# Comparing nanobody mutants against a uroporphyrinogen III synthase domain

The target was the tetrapyrrole biosynthesis uroporphyrinogen III synthase domain-containing protein of Taylorella asinigenitalis.

Target sequence: MPALKIMPLIPPQDILSLDLISSLQYIFFVSKNAVAIFFKNFEKYAKALPTQIKFLCVGPGTASEIRKYSAADAEIIFPENDVHDSYSLYLKIHKLVRPNSKILIVKGEGGREFFKTAMSKDGHEIYELEIYKRLSKDYSGQEMLIFSNLDSQDDLAILFTSPDGIRGLMPQLEKYCEPELLKRTLYLILHENHRDLLPNKKCEIVSLEANIIHAKLASIFEPMKYNIKH

Starting nanobody, numbered sequentially along the chain: QVQLQESGGGLVQPGGSLRLSCAASGFGSDDYTDYWVRQAPEKGLEWVSTIEGSGGTTYYADSVKGRFTVSRDNAKNTLYLQMNSLKPEDAAQYYCVKLVHLSTGARAYYRGQGTQVTVSS

Computed backbone of the complex, before any changes:
């Protein structure tokens, strides 16, 4: 991520009881920022966590941050591949979570709630703690400067890991990027049903497994068979 | 301005060495995943090497393991590829690719314009 301004949201009061915190089976940190702010600014909640609490996150970067604050033997669960989103986390854990578990999601302000919705549908009690916001106008403008400074000769490929990513980014790209760049950009999606969100675009479906992501990134710009298969 | 600038290509004899550089400017500070890819004449792009994470974890295609070393100077935002024991099949246009993680969760991959490596006996 580019240099973001993260503004902690400091609730004026305790918005969750310590009894609730002490009763949790899982805590899901959506980002490194969520981890750092929780353990630094919500220390009484951190101290109230059960010793056997299981930590959930979407990738190894956030897992590494959790390890800085957790016991050495704490269980930290995240998807093993490079698909670092809540859908991949759900797929990993939904059959392993005890029925009727209490789960706290520690997150930034807003956002879509796939994980909450799916885990609630599975019968779990889901609680949320919104502890920061992104300064999205400044961040979005900075991100889009990277795209708006490209000329028609630059090569771009974009991997979308969710339909919300498509809905969030594509209007901004249409606003800031040269149309010719967007026409020659290769868009990669995880599911065929996301194709309808990218009309008139060069779009391919990819399967994201850890070794495939790292070994086959060259094909993103010009899909090809690797020589090892021949 | 946003730019990836590869350099260090050239003509080398089989068994020789070259060091490629890729200077990045205008990109955000937190993206630590960079790639080297190459394209030989009339062939598709081939992945060569990856360096990711603040600790610099590296990965290599089987065809270059033990001969090539990827590294990165994060303070200079510069990616390197040390190529030793070069073979004629290593001749290609070499590109650096930078991964940018976006706030929407999307991943944008930028490719530079490349630098030519020629290996001739």
């Amino acid at each position: 991520m580019p240099a973001l301004k993260i503004m902690p949201l400091i609730p004026p009061q305790d918005i969750l009881s310590l009894d609730l915190i002490s009763s949790l089976q899982y805590i899901f940190f959506v980002s490194k920022n969520a981890v750092a702010i929780f353990f630094k600014n919500f220390e009484k909640y951190a101290k109230a966590l059960p010793t056997q609490i299981k930590f959930l996150c979407v990738g190894p970067g956030t897992a590494s941050e959790i390890r800085k604050y957790s016991a050495a033997d704490a269980e930290i669960i995240f998807p093993e591949n490079d698909v670092h989103d809540s859908y991949s986390l759900y797929l990993k854990i939904h059959k392993l979570v005890r029925p009727n578990s209490k789960i706290l999601i520690v997150k930034g302000e807003g956002g879509r709630e796939f994980f909450k919705t799916a885990m609630s549908k599975d019968g779990h009690e889901i609680y949320e703690l919104e502890i920061y916001k992104r300064l999205s106008k400044d961040y979005s403008g900075q991100e889009m400067l990277i795209f708006s400074n490209l000329d028609s000769q630059d090569d771009l490929a974009i991997l979308f890991t969710s339909p919300d990513g498509i809905r969030g980014l594509m209007p901004q790209l249409e606003k800031y990027c040269e149309p010719e760049l967007l026409k020659r950009t290769l868009y990669l999606i995880l599911h065929e049903n996301h194709r309808d969100l990218l009309p008139n675009k060069k779009c391919e479906i990819v399967s994201l497994e850890a070794n495939i992501i790292h070994a086959k990134l060259a094909s993103i710009f010009e899909p090809m068979k690797y020589n090892i298969k021949h | 301005q946003v730019q990836l600038q590869e350099s260090g290509g050239g003509l080398v004899q089989p068994g020789g060495s070259l060091r490629l550089s890729c200077a990045a400017s205008g990109f955000g500070s937190d993206d630590y995943t960079d790639y080297w890819v190459r394209q030989a004449p009339e062939k598709g792009l081939e992945w060569v090497s990856t360096i990711e994470g603040s600790g610099g974890t590296t990965y290599y295609a089987d065809s270059v393991k033990g001969r090539f070393t990827v590294s990165r100077d994060n303070a200079k935002n510069t990616l390197y590829l040390q190529m030793n024991s070069l073979k004629p099949e290593d001749a290609a246009q070499y590109y650096c690719v930078k991964l940018v993680h976006l706030s929407t969760g999307a991943r944008a991959y930028y490719r530079g314009q490349g630098t030519q490596v020629t290996v001739s006996s």

All structures and changes in binding were computed, not measured.

## 1. Glu52→Asp + Leu102→Gln

Owing to Glu52→Asp + Leu102→Gln, the predicted complex weakened, so the starting design remained the baseline. Binder Glu52 had sat near the like-charged target Asp82, while Leu102, in the CDR3 loop, had rested against target Glu143, Phe147 and Leu169. The mutant could not be placed reliably. Polar glutamine may have suited that largely hydrophobic patch poorly, but neither replacement was tested alone.

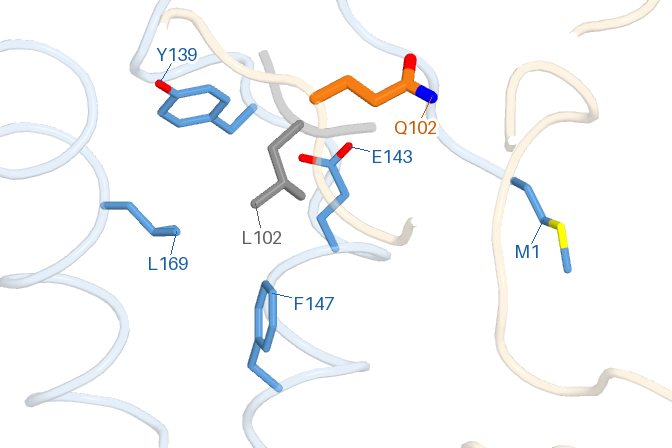
Leu102→Gln, with the old side chain gray, the new one orange, and target residues including Glu143, Phe147 and Leu169 blue. Throughout, dashed lines are the polar contacts of just the one model drawn; the discussion ignores those that don't recur across predictions.

## 2. Thr104→Phe

Judged against the baseline, the predicted effect of Thr104→Phe on binding was a large improvement. This CDR3 threonine had touched only target Gly168. Phenylalanine also reached Tyr139, Asp164, Gly165 and Leu169, and its backbone hydrogen-bonded to target Thr161. The ring probably buried surface that threonine was too small to cover. This mutant became the baseline.

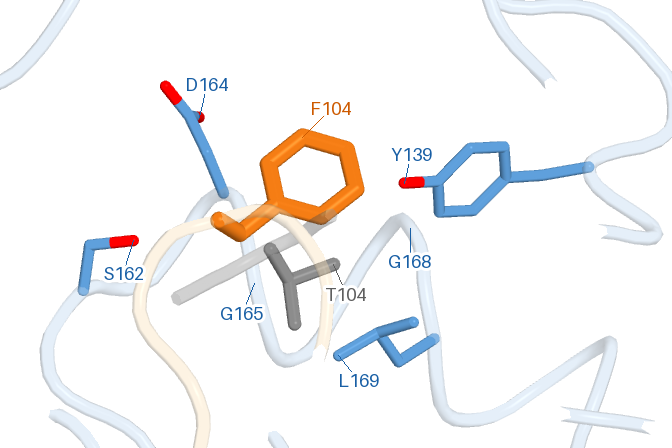
Thr104→Phe beside target Tyr139, Asp164, Gly165, Gly168 and Leu169.

## 3. Arg107→Ala

The computed effect of Arg107→Ala on binding was negative. Alanine preserved the backbone hydrogen bond between CDR3 and target Leu159, a strand residue, but lost arginine's packing against it, and the binder shifted. The side chain thus appeared to matter beyond the backbone pairing, and arginine stayed.

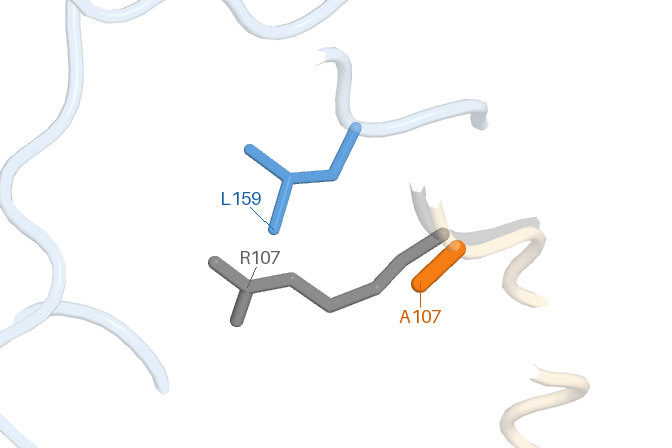
Arg107→Ala beside target Leu159, with the old binder overlaid on the new pose.

## 4. Leu102→His + Ala108→Ile

In predicted binding, the Leu102→His + Ala108→Ile mutant fell far short of the baseline and was dropped. Histidine kept leucine's neighbours and hydrogen-bonded to target Glu143, while isoleucine added target Ile158 to alanine's contact with Phe147. However, the binder moved, and its Phe104 lost target Leu169. Local gains may have cost fit elsewhere, though the two CDR3 replacements could not be judged separately.

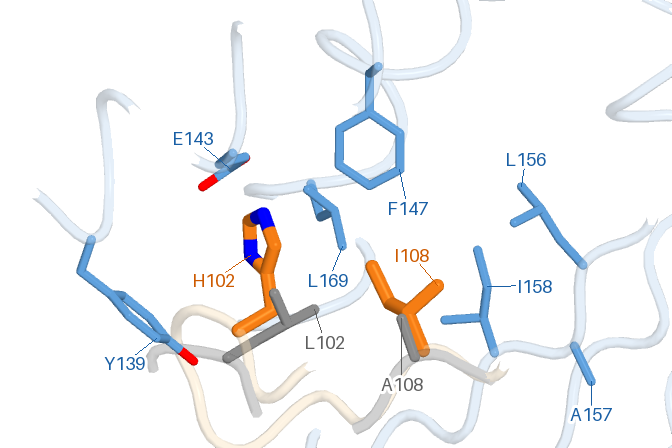
Leu102→His + Ala108→Ile near target Glu143, Phe147 and Ile158, with the old binder overlaid on the new pose.

## 5. Tyr59→Asn

When introduced into this binder, Tyr59→Asn had essentially no effect on predicted binding. The CDR2 tyrosine had only grazed target Glu80, and asparagine found no lasting partner, suggesting that little depended on this position. The baseline kept tyrosine.

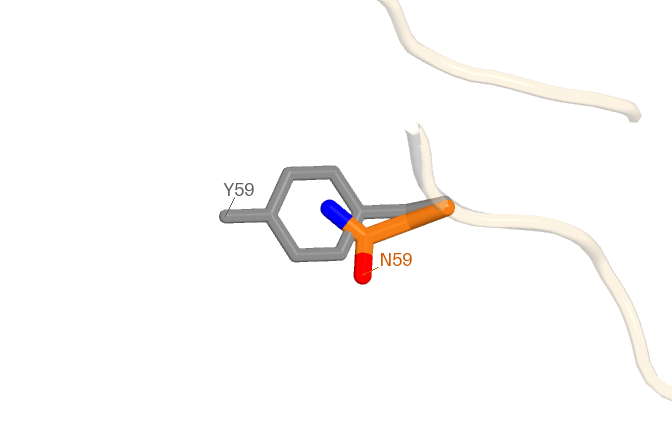
Tyr59→Asn, with the old binder overlaid on the new pose and no target residue near enough to draw.

## 6. Arg107→Trp

With Arg107→Trp, interaction with the target was predicted to be strongly disfavoured, and the baseline stood. Tryptophan retained both the backbone bond and the packing with target Leu159, so the local contacts did not explain the loss. The binder did shift, and its Phe104 lost target Thr161 and Asp164, perhaps because the rigid ring displaced the loop.

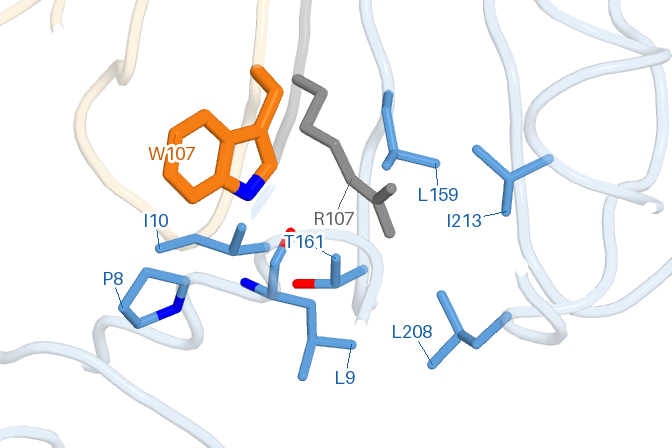
Arg107→Trp among target Leu159, Thr161, Leu208 and Ile213.

## 7. Thr33→Asn + Glu52→Asp + Ala106→Thr

Owing to Thr33→Asn + Glu52→Asp + Ala106→Thr, the modelled complex strengthened. In CDR3, Thr106 kept alanine's contact with target Phe160 and extended to Leu169. Neither Asn33 in CDR1 nor Asp52 in CDR2 held a stable contact. As the binder resettled, its Gln1 and Val2 hydrogen-bonded to target Ser148 and Ile146, respectively. Threonine's extra bulk was a plausible but unproven contributor, and all three replacements entered the baseline.

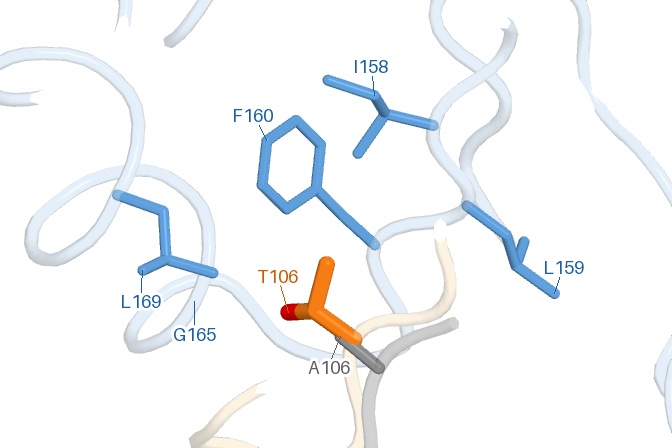
Ala106→Thr near target Phe160 and Leu169, with the old binder overlaid on the new pose.

## 8. Leu102→Ile

Relative to the new baseline, Leu102→Ile brought a large reduction in predicted binding. Leucine had lain against target Glu143, Met144 and Leu169, whereas isoleucine met Tyr139, Glu143 and Phe147. The binder moved and lost the N-terminal hydrogen bonds of Gln1 and Val2. Since these side chains differ only in branching, shape probably mattered as well as hydrophobicity. Leucine was retained.

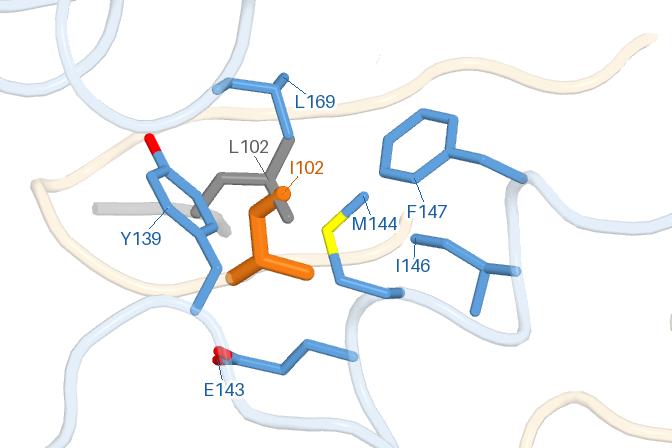
Leu102→Ile among target Tyr139, Glu143, Met144, Phe147 and Leu169.

## 9. Phe104→Asn + Arg107→Ser + Tyr109→Phe

The predicted effect of Phe104→Asn + Arg107→Ser + Tyr109→Phe on binding was strongly negative, and none was kept. Binder Asn104 hydrogen-bonded to the backbone of target Lys137 but gave up Thr161, Asp164, Gly168 and Leu169. Further along CDR3, Ser107 and Phe109 preserved their predecessors' contacts. Losing the ring at 104 was a likely cause, although this mutant did not isolate it.

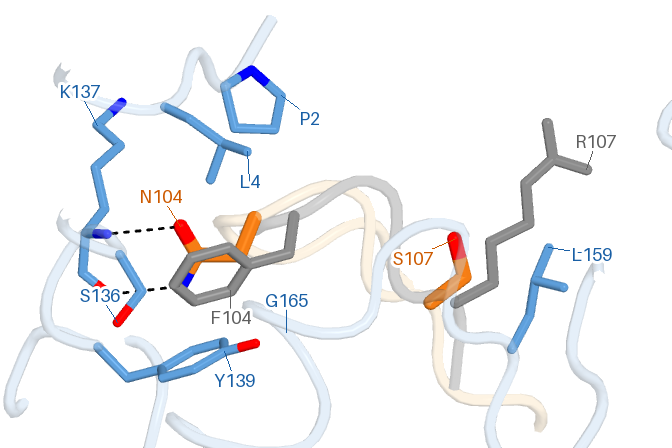
Phe104→Asn + Arg107→Ser near target Lys137, Tyr139, Leu159 and Gly165.

## 10. Ala108→Trp + Tyr109→Met

The Ala108→Trp + Tyr109→Met mutant underperformed the baseline in computed binding and was set aside. Tryptophan spread beyond target Phe147 to Ile146, Leu150, Leu156 and Ile158. Methionine kept the backbone bond to target Ala157 but lost tyrosine's packing against the helix residues Ile220 and Phe221. Either crowding at 108 or the missing ring at 109 could have outweighed the added contacts.

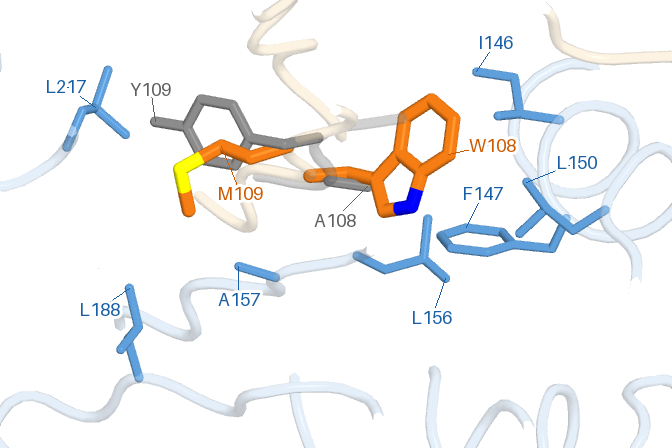
Ala108→Trp + Tyr109→Met near target Phe147, Leu150, Leu156, Ala157 and Leu217.

## 11. Tyr109→Leu

Introduced alone, Tyr109→Leu severely impaired predicted binding. Leucine still paired with the backbone of target Ala157 and touched Phe221, but no longer reached Leu217 or Ile220, and the binder shifted. A broad aromatic ring seemed to cover this hydrophobic helix face better than an aliphatic chain. Tyrosine stayed.

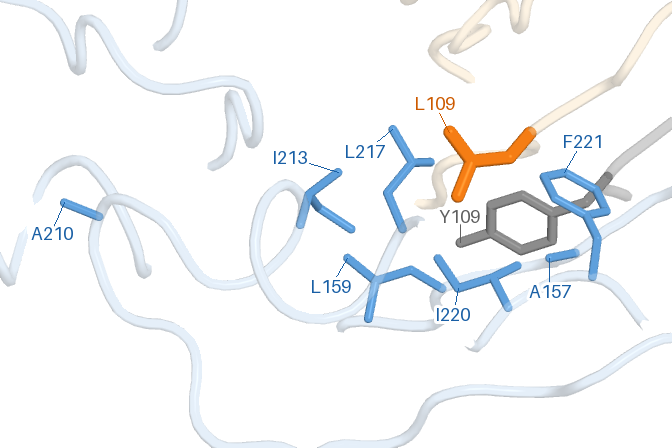
Tyr109→Leu beside target Ala157, Leu217, Ile220 and Phe221.

## 12. Thr57→Arg + Phe104→Asn + Arg107→Ser

With Thr57→Arg + Phe104→Asn + Arg107→Ser, the modelled interaction was heavily disfavoured, leaving the baseline unchanged. Position 57 in CDR2 had no persistent contact before or after, and binder Ser107 still engaged target Leu159. Binder Asn104 exchanged all of phenylalanine's contacts for packing against target Tyr139. This again implicated position 104, without clearing the other replacements.

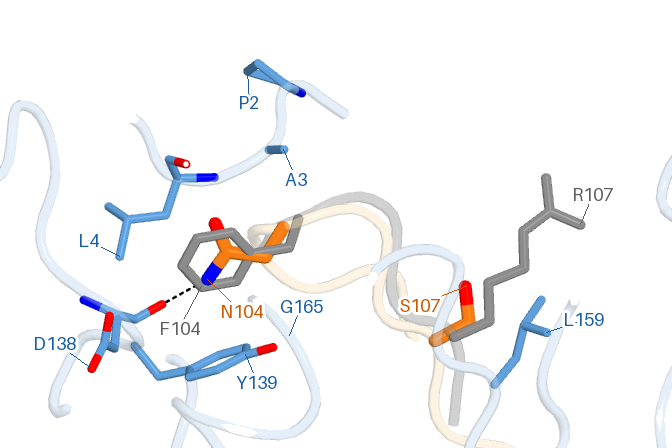
Phe104→Asn + Arg107→Ser near target Tyr139, Leu159 and Gly165.

## 13. Phe104→Asp

Owing to Phe104→Asp, the predicted complex weakened greatly. Aspartate touched target Lys137 and hydrogen-bonded to Tyr139, but left Thr161 and the patch spanning Asp164 to Leu169. A short carboxylate was probably a poor substitute for a broad nonpolar ring, especially near an acidic target residue. Phenylalanine remained.

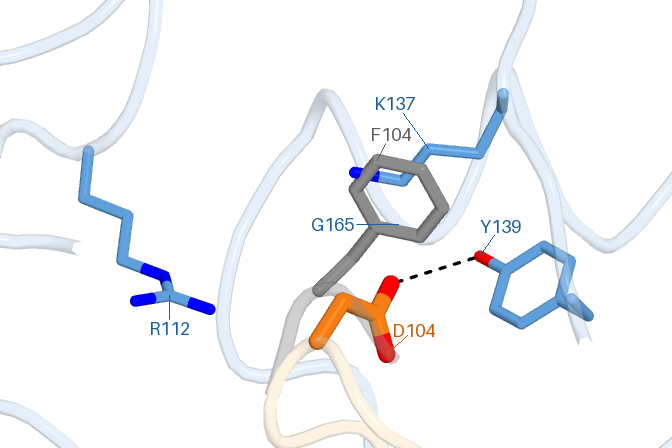
Phe104→Asp near target Lys137, Tyr139 and Gly165, with the old binder overlaid on the new pose.

## 14. Ser103→Arg

Compared with the baseline, the effect of Ser103→Arg was a reduction in expected binding. This CDR3 serine had hydrogen-bonded to target Glu143 through both backbone and side chain. Arginine formed no salt bridge with that glutamate and merely brushed target Gly168, Leu169 and Gln172. A well-placed hydroxyl apparently counted for more than an opposite charge, and serine was kept.

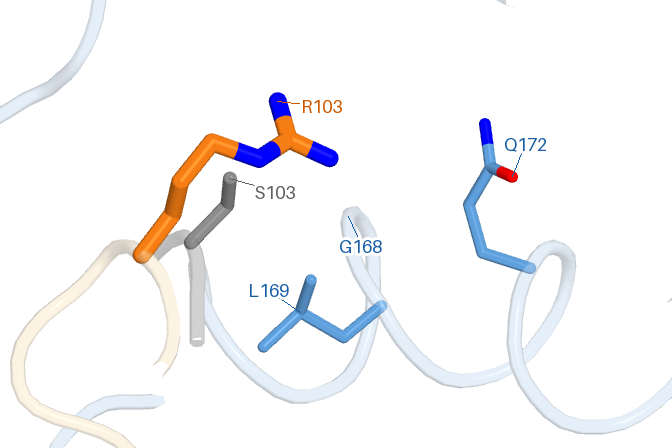
Ser103→Arg near target Gly168, Leu169 and Gln172, with the old binder overlaid on the new pose.

## 15. Asn33→Thr + Ala108→Leu

The predicted effect of Asn33→Thr + Ala108→Leu on binding was positive, and this mutant became the baseline. Binder position 33 regained its starting residue, still without a stable contact. Leucine kept alanine's contact with target Phe147 and added the strand residues Leu156 and Ile158, while the shifted binder's Leu102 gained target Tyr139 and Phe147. Filling hydrophobic space between helix and strand was the likeliest explanation, though leucine was not tested alone.

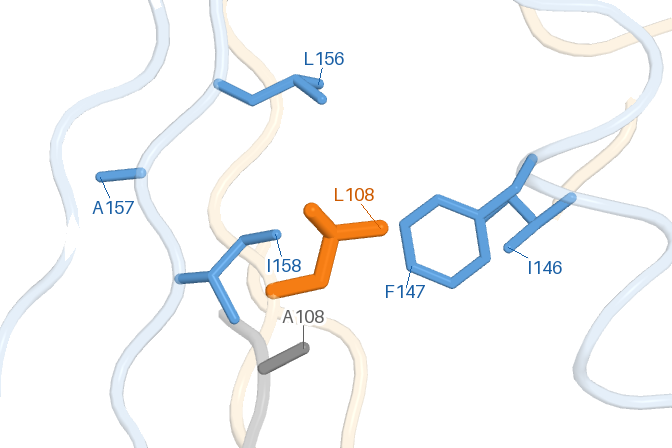
Ala108→Leu among target Phe147, Leu156 and Ile158.

## 16. Leu102→Asp + Phe104→Asp + Gly105→Ser

The Leu102→Asp + Phe104→Asp + Gly105→Ser mutant trailed far behind the baseline in predicted binding and was discarded. No reliable arrangement of the complex emerged. Binder Leu102 and Phe104 had covered target surface including Tyr139, Phe147 and Gly165, whereas Gly105 had only skimmed the target. Exchanging that packing for negative charges near target Glu143 and Asp164 was probably costly.

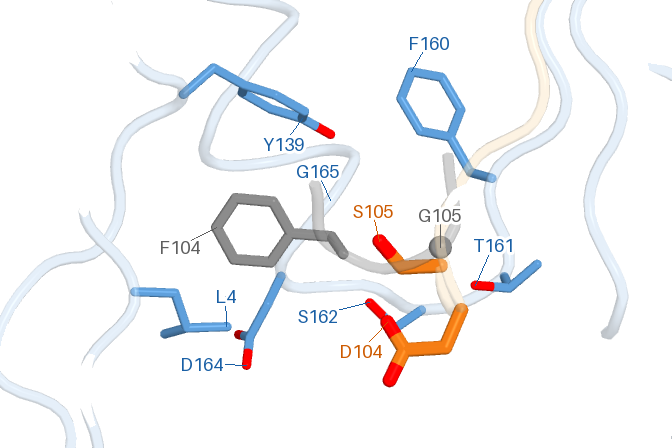
Phe104→Asp + Gly105→Ser near target Tyr139, Thr161 and Asp164, with the mutant overlaid on the earlier design's pose.

## What the predictions favoured

Mutant 15 was the best design overall, with predicted binding far better than the start and a confidently modelled interface. It carried Glu52→Asp + Thr104→Phe + Ala106→Thr + Ala108→Leu.

Final sequence: QVQLQESGGGLVQPGGSLRLSCAASGFGSDDYTDYWVRQAPEKGLEWVSTIDGSGGTTYYADSVKGRFTVSRDNAKNTLYLQMNSLKPEDAAQYYCVKLVHLSFGTRLYYRGQGTQVTVSS

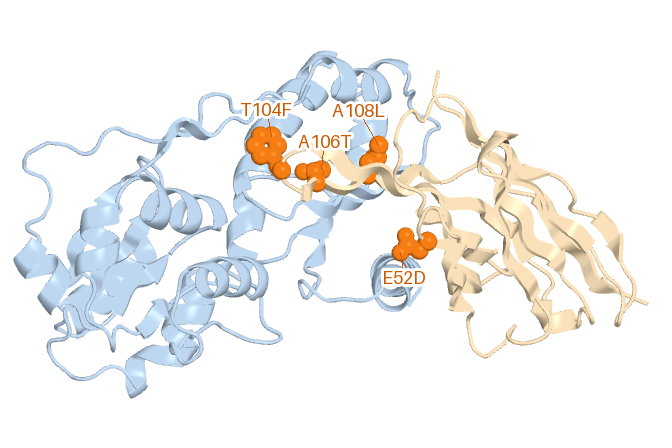
The final complex, with the target pale blue, the binder pale orange and side chains that differ from the start as orange spheres.

The predictions favoured an interface carried mainly by CDR3. Binder Arg107, Tyr109 and the adjoining framework Arg111 paired their backbones with target Leu159, Ala157 and Asp155, and Arg111 added a salt bridge to Asp155. Between them, binder Tyr110 lay against target Leu150, Asp154 and Leu156.

Single replacements supported leucine at binder position 102, a small hydrogen-bonding serine at 103, arginine at 107, and aromatic rings at 104 and 109. Threonine at 106 and a medium-sized hydrophobic leucine at 108 were favoured only in combined mutants, so their roles were less certain.

The predictions argued against small polar or acidic residues at 104, isoleucine and probably polar residues at 102, arginine at 103, alanine or tryptophan at 107, and aliphatic chains at 109. They appeared to reward side chains that filled nearby surface while letting the rest of the loop keep its fit.